Scientist: The target is the archaeal DNA-binding protein ENH51_05420: MDELDALRKKRLAELQAQAGSEQAQAEQVAQAESQIKQILSQILTPESRSRLATIKMAKPEFASQVEMLLIQLVRSGQIQGKISDAQFKALLAKISTPKKDFNIRRV
The starting minibinder is: SEEDIEDYIEAFKKNPIEFAEKAFQFNQKLVRKILESDEDESEEARKKKFKKIQQSRGIAMYFHRKFAKLAKKQKQ

Backbone model:
């Protein structure tokens, strides 16, 4: 099991403990799924939603990370209304260009 | 603010673990800010706060569950 999986499991367990019973957890997740879909439809054009769906078919983990980023930008107030497909593509380009050869800050 | 956007992008680009941790810490900060927002609250305001906290937690659980599922499928 890699380090990322271990962290995700630990954080999930912490959130589940805060949420309560298994039934309460399932209800909160189901409400969240509906809310996430509503938020994405409010901020993304139909073209951008289609583009995200295409990405999900090829790279499902990356697509989920993009969705998470968008939701957090909305919740932080950084996105307040609908963004154009051009803006969405620019965001994807920023995310997709990793700078792998740093760094170097370490022990 | 603008630095928050760049922080998320940098964490995502550098390391998925840092991205996940940054997102978790932002969620915890958001919950704390909601809890600190008003002293003289009506019962309706308190109910709205609790609902926002539950929504924030539900969103976090949704994504963590989704990432855990995807990690299992990729390994199989």
């Amino acid at each position: 099991m890699d380090e990322l999986d271990a962290l995700r499991k630990k954080r999930l367990a912490e959130l589940q403990a805060q949420a309560g019973s298994e039934q309460a957890q399932a209800e909160q997740v189901a409400q969240a799924e509906s809310q996430i879909k509503q938020i994405l439809s409010q901020i993304l054009t139909p073209e951008s939603r289609s583009r995200l769906a295409t990405i999900k078919m090829a790279k499902p983990e990356f697509a989920s990370q993009v969705e998470m980023l968008l939701i957090q930008l909305v919740r932080s107030g950084q996105i307040q209304g609908k963004i154009s497909d051009a803006q969405f593509k620019a965001l994807l380009a920023k995310i997709s260009t990793p700078k792998k050869d740093f760094n170097i800050r370490r022990v | 603010s603008e630095e928050d956007i760049e922080d998320y992008i940098e964490a995502f680009k550098k390391n998925p673990i840092e991205f996940a941790e940054k997102a978790f810490q932002f969620n915890q900060k958001l919950v704390r800010k909601i809890l600190e927002s008003d002293e003289d609250e009506s019962e309706e305001a308190r109910k709205k706060k609790f609902k926002k906290i539950q929504q924030s937690r539900g969103i976090a659980m949704y994504f963590h569950r989704k990432f855990a599922k995807l990690a299992k499928k990729q390994k199989q």
Where is the site?

Colleague: It is mostly helical, with target I36, I39, M68, L69, I71, L73 and I95 offering hydrophobic surface among polar residues such as Q72, R75 and K94. The structures and binding effects here are all computed, not measured. Substitutions are always in the binder, and the residues they touch are the target's.

Scientist: Does F24D+Q25Y+F67L raise, lower or preserve binding? F24 rests on target R11 and L15, Q25 grazes R11, and F67 meets M68.

Colleague: It lowers predicted binding, and no reliable pose emerges. Losing two aromatic rings may remove useful packing.

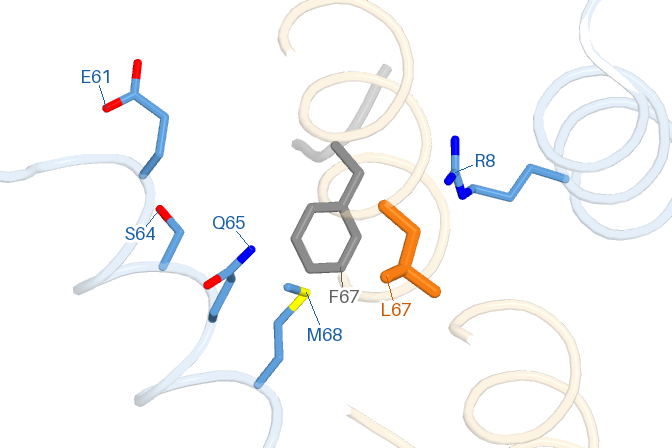
F67L near target Q65 and M68, with the old side chain gray, the new one orange and target residues blue. Dashes in these pictures mark polar contacts in a single prediction; the description keeps to bonds found in a majority of the models.

Scientist: Does E21P+R65E+A71G bind more tightly or loosely? E21 forms a salt bridge with target R11, R65 lies against L12 and V29, and A71 brushes D5.

Colleague: Far more loosely, by prediction, with no dependable pose. Proline and glycine could weaken the helices, and proline cannot keep the salt bridge.

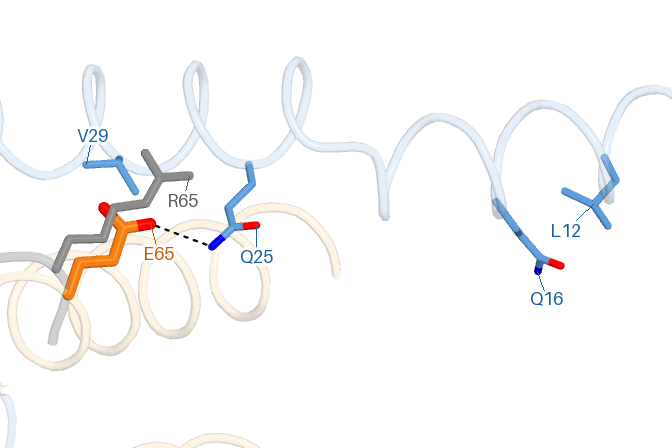
R65E near target L12 and V29.

Scientist: Would F26Y+R57W+L70V make the complex more or less stable? F26 skims target S76, R57 contacts Q18 and A19, and L70 grazes E61.

Colleague: Much less stable, as modelled. The placement becomes uncertain, so contacts cannot tell us why.

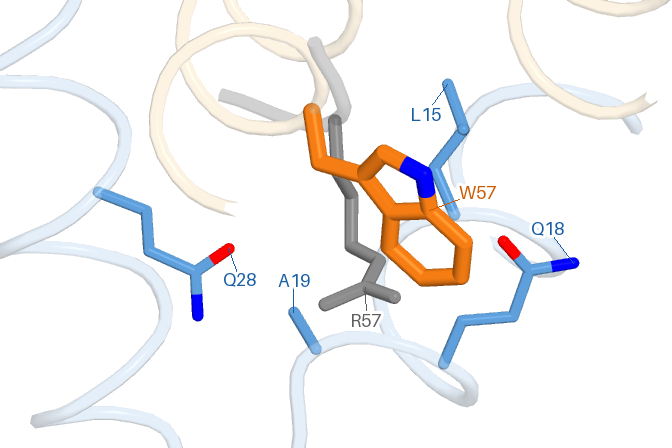
R57W overlaid on the earlier pose, near target Q18 and A19.

Scientist: Would Q55E+F63Y be expected to raise or lower binding? Q55 sits against target Q35, and F63 against M68 and I71.

Colleague: Raise it, most likely, making this the best design so far. The pose shifts, and binder E21 loses its salt bridge to target R11. E55 only brushes Q35 and R75, while Y63 keeps the ring's packing and hydrogen-bonds to the backbone of M68 and Q72. Those bonds may anchor the new pose, though neither substitution is tested alone.

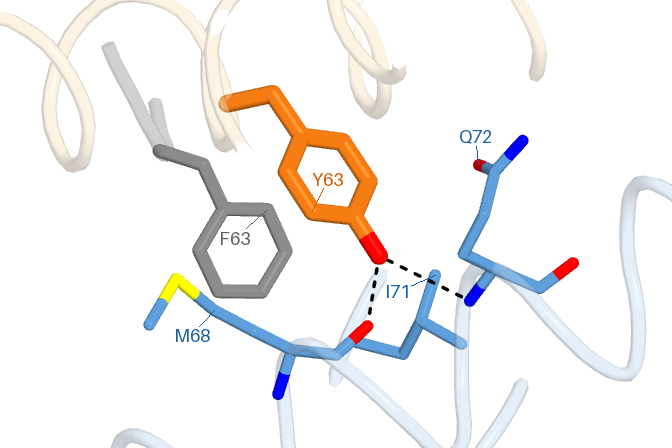
F63Y near target M68, I71 and Q72.

Scientist: How does G58L+L70F compare with that design? G58 hardly touches target A32, and L70 hardly touches M68.

Colleague: It is predicted to bind more weakly. L58 reaches Q28 and Q31, and F70 reaches P60 and E61, but the binder's first helix loses contacts with target S76 and Q78. The added bulk may lever that end away.

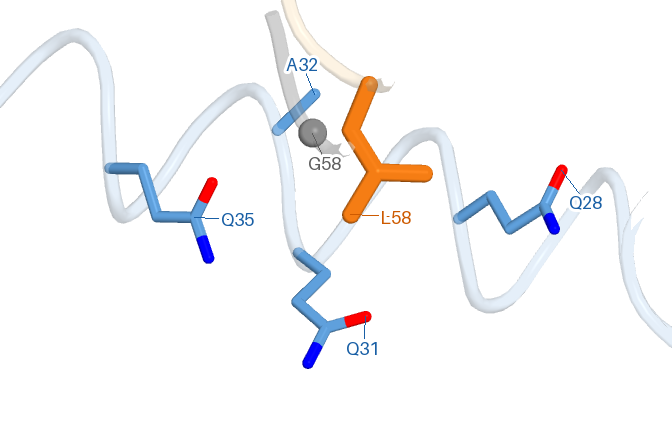
G58L near target Q28, Q31 and A32.

Scientist: What does I5M+Q54S do to binding? I5 leans on target L73 and Q78, and Q54 grazes Q31.

Colleague: It lowers it in the prediction. M5 keeps both partners and S54 hydrogen-bonds to Q31, but binder D4 and E6 lose packing on Q78 and K94. Flexible methionine may seat the helix less well.

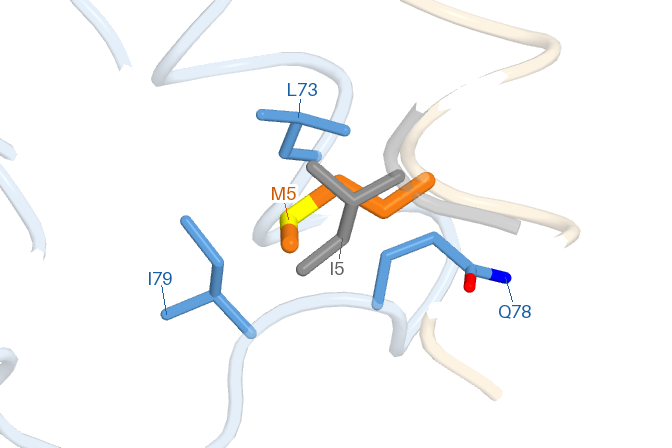
I5M near target L73 and Q78.

Scientist: Is D4I+F12L+F26Y tighter or looser? D4 contacts target Q78, F12 covers Q65, M68 and L69, and F26 meets R75 and S76.

Colleague: Far tighter, as computed, so it becomes the best design so far. I4 and Y26 keep the same partners, while L12 gives up target M68 and binder F19 takes it up. The smaller leucine may make room for that ring, but the credit belongs to the set. F26Y also appeared in a much weaker variant, so context seems to matter.

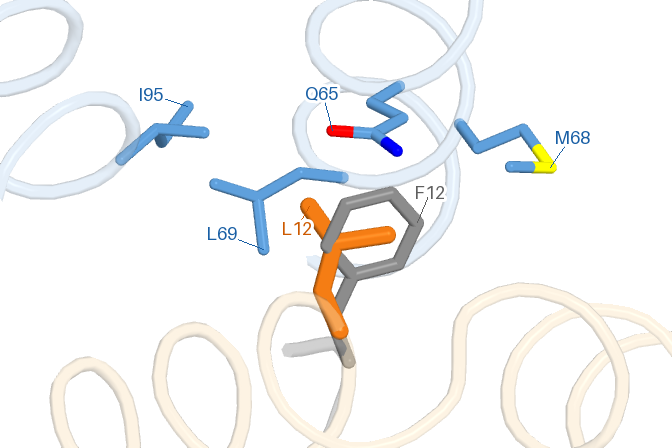
F12L near target Q65, M68 and L69.

Scientist: With I5E+L70F, is the complex more or less stable? I5 still rests on target L73 and Q78, and L70 skims M68.

Colleague: Less stable, in the model. E5 keeps L73 and gains a salt bridge to K94 but loses Q78, while F70 lies against E61 and M68. Binder A23 and N27 lose target Q72. A charge may be unwelcome beside L73, although L70F could also contribute.

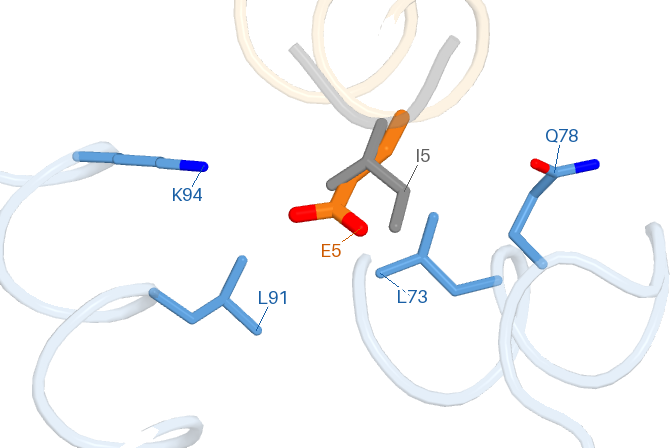
I5E near target L73, Q78 and K94.

Scientist: Should I4L+G58L raise or lower binding? I4 contacts target Q78, and G58 brushes A32 and Q35.

Colleague: Neither; predicted binding is about unchanged, and we keep I4 and G58. L4 still meets Q78, and L58 settles against Q31, A32 and Q35. Binder N27 loses its bond to target Q72 at no evident cost. Leucine seems tolerable at 58, which casts some suspicion on L70F in the earlier pairing.

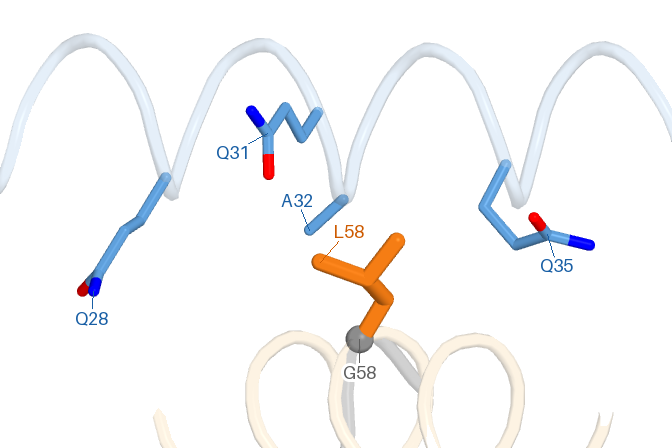
G58L near target Q31, A32 and Q35.

Scientist: Describe how F19Y+I59N binds. F19 lies across target M68, L69 and Q72, and I59 against I39 and R75.

Colleague: Far more weakly, by prediction, without a trustworthy pose. Both substitutions bring polar groups to hydrophobic contacts, where shedding water is probably costly.

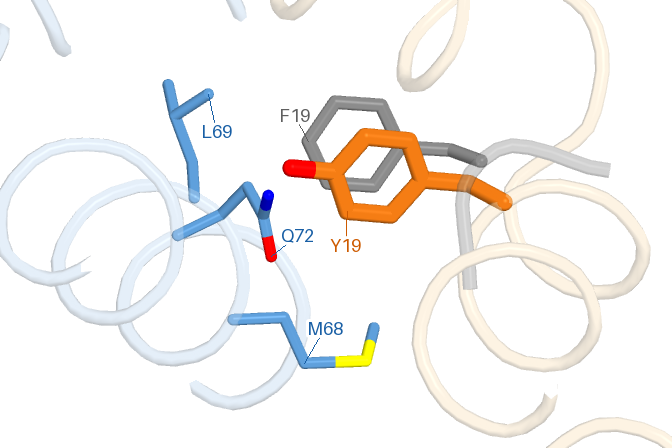
F19Y near target M68, L69 and Q72.

Scientist: Does E10D+K73Y raise, lower or preserve binding? E10 grazes target K99, and K73 forms a salt bridge with E61.

Colleague: Computed binding falls. Neither new residue holds a lasting contact, and losing the charge pair is a plausible cause.

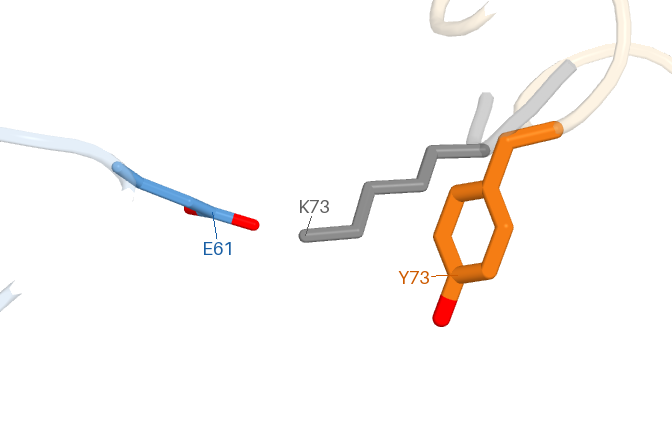
K73Y near target E61.

Scientist: Does L30A+Y62I hold more tightly or loosely? L30 brushes target R75, while Y62 rests on I36 and M68 and hydrogen-bonds to the M68 backbone.

Colleague: Much more loosely, as modelled. The pose moves, and A30 makes no consistent contact. I62 touches V29, A32, E33 and I36 but loses M68, suggesting that other packing cannot replace tyrosine's reach and hydroxyl.

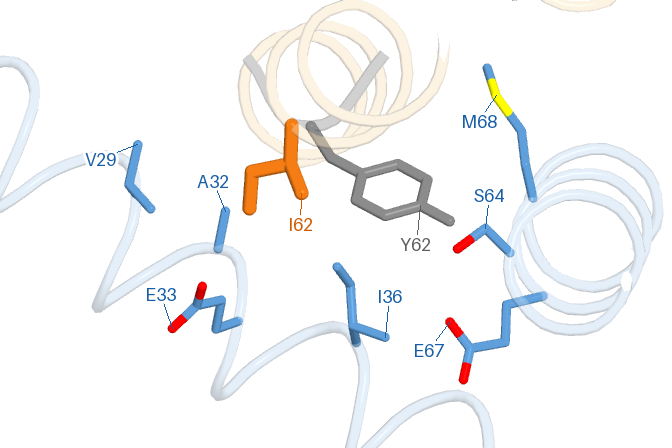
Y62I near target V29, I36 and M68.

Scientist: Would S1G+Y62P stabilize or destabilize the complex? S1 makes a backbone hydrogen bond to target Q78, and Y62 bridges I36 and M68.

Colleague: The prediction is far less stable, with no convincing pose. Proline removes the ring and hydroxyl and probably distorts the third helix.

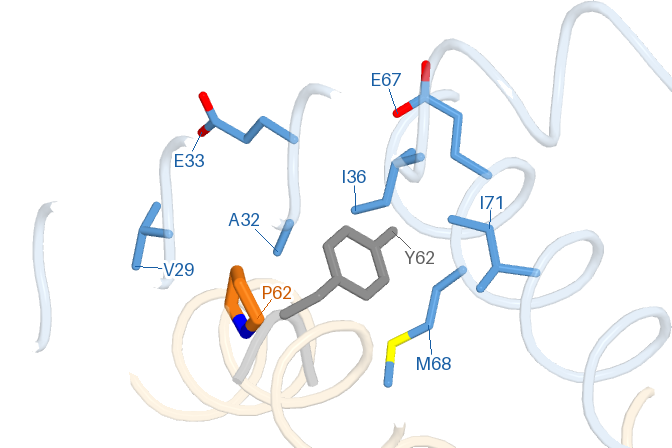
Y62P near target I36 and M68.

Scientist: Would you expect I5P+F19M to raise or lower binding? I5 meets target L73 and Q78, and F19 spans M68, L69 and Q72.

Colleague: Lower it greatly, most likely. The binder shifts, P5 merely grazes Q78, and M19 keeps only M68. Binder S1, I4 and Y8 lose contacts too, consistent with proline disrupting the first helix.

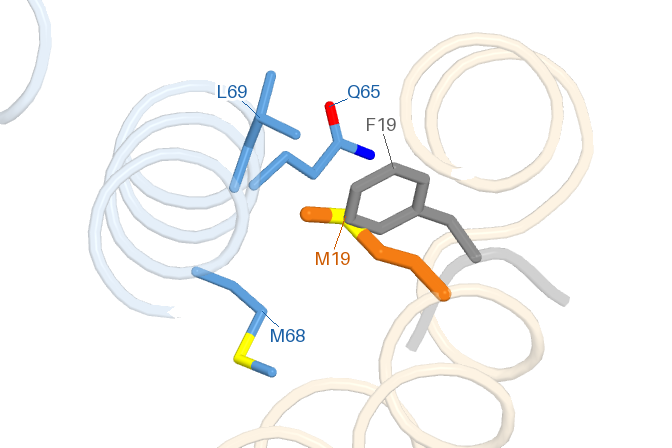
F19M near target M68 and L69.

Scientist: How does K13T+Y62L compare? K13 touches target I95 and hydrogen-bonds to the backbone of K94 and T97, while Y62 holds I36 and M68.

Colleague: Its predicted binding is much weaker. T13 contacts I95 and P98, and L62 keeps only I36. Both lose their bonds to the target backbone, probably because threonine is too short and leucine has no donor in its side chain.

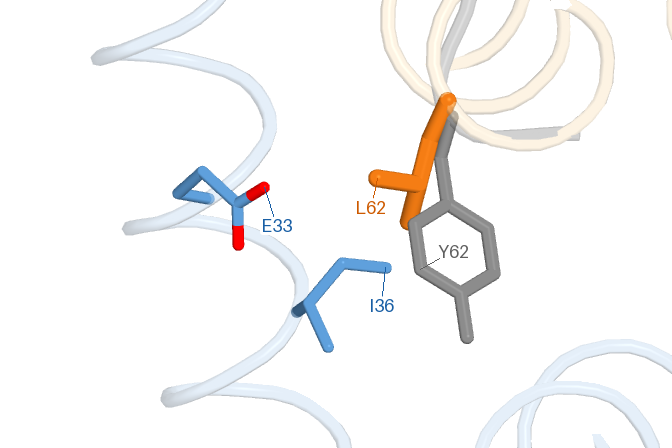
Y62L near target E33 and I36.

Scientist: What does S1N+Y8F+I59L do? S1 bonds to target Q78, Y8 lies along Q72, L73 and S76, and I59 meets I39 and R75.

Colleague: It sharply lowers modelled binding. N1 loses the bond, F8 keeps its partners, and L59 adds I71. Binder A23 and N27 lose target Q72, but these modest changes hardly explain so large a drop.

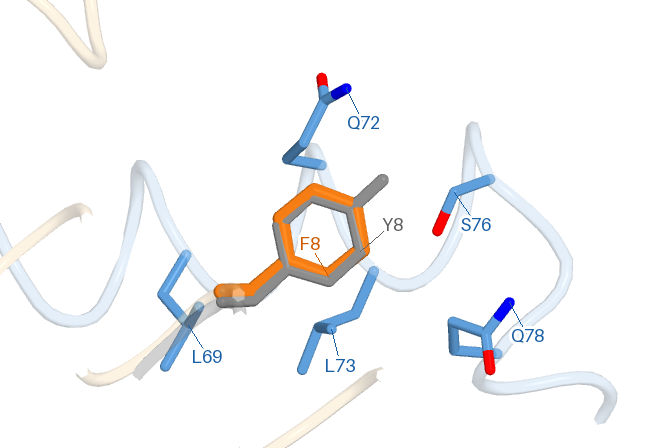
Y8F near target Q72, L73 and S76.

Scientist: Is Y63L+R65M tighter or looser? Y63 rests on target M68 and I71 and bonds to the backbone of M68 and Q72, while R65 touches V29.

Colleague: Far looser, by prediction. L63 keeps only packing on M68, and M65 moves to target L12. The pose shifts and binder E21 regains its starting salt bridge to target R11, supporting the idea that Y63 anchors the newer placement.

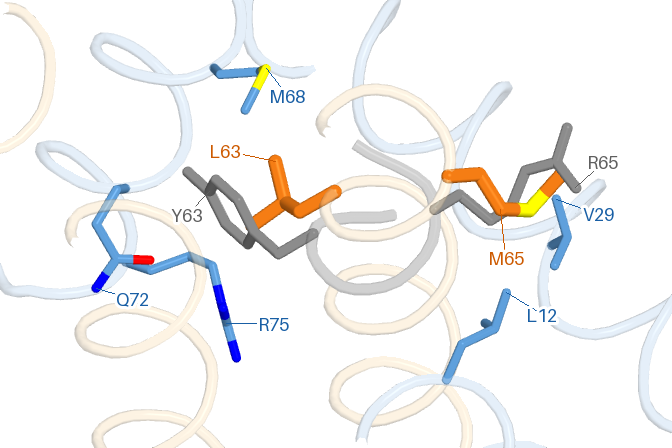
Y63L+R65M near target L12, V29, M68 and Q72.

Scientist: Which design is best overall?

Colleague: The one with D4I+F12L+F26Y+Q55E+F63Y, predicted to bind far better than the start, with a confidently modelled interface: SEEIIEDYIEALKKNPIEFAEKAFQYNQKLVRKILESDEDESEEARKKKFKKIQESRGIAMYYHRKFAKLAKKQKQ

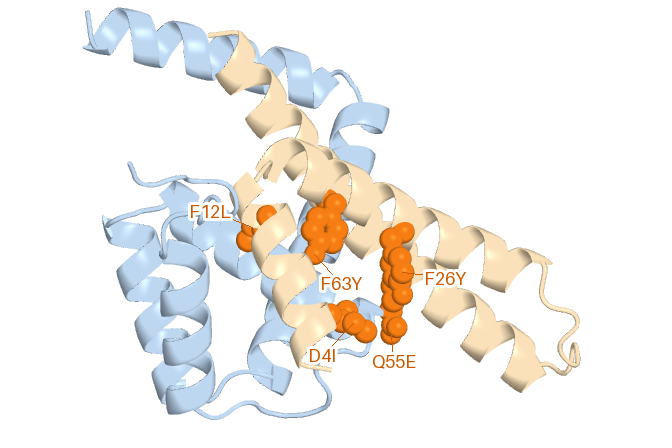
The final complex, with the target pale blue, the binder pale orange and side chains that differ from the start as orange spheres.

Scientist: So what does this target want from a binder?

Colleague: The predictions favor binder tyrosines at 62 and 63, which combine packing around target I36, M68 and I71 with hydrogen bonds to its backbone. They favor hydrophobic binder residues alongside: I5 on target L73, L12 and F19 on L69, and I59 on I39. At the edges, binder K13 reaches the target backbone at K94 and T97, and binder K73 pairs with target E61.

They disfavor helical prolines, aliphatic replacements for those tyrosines, polar groups at binder 5, 19 or 59, and possibly phenylalanine at 70. Every step combines substitutions, so each single-position preference remains an inference.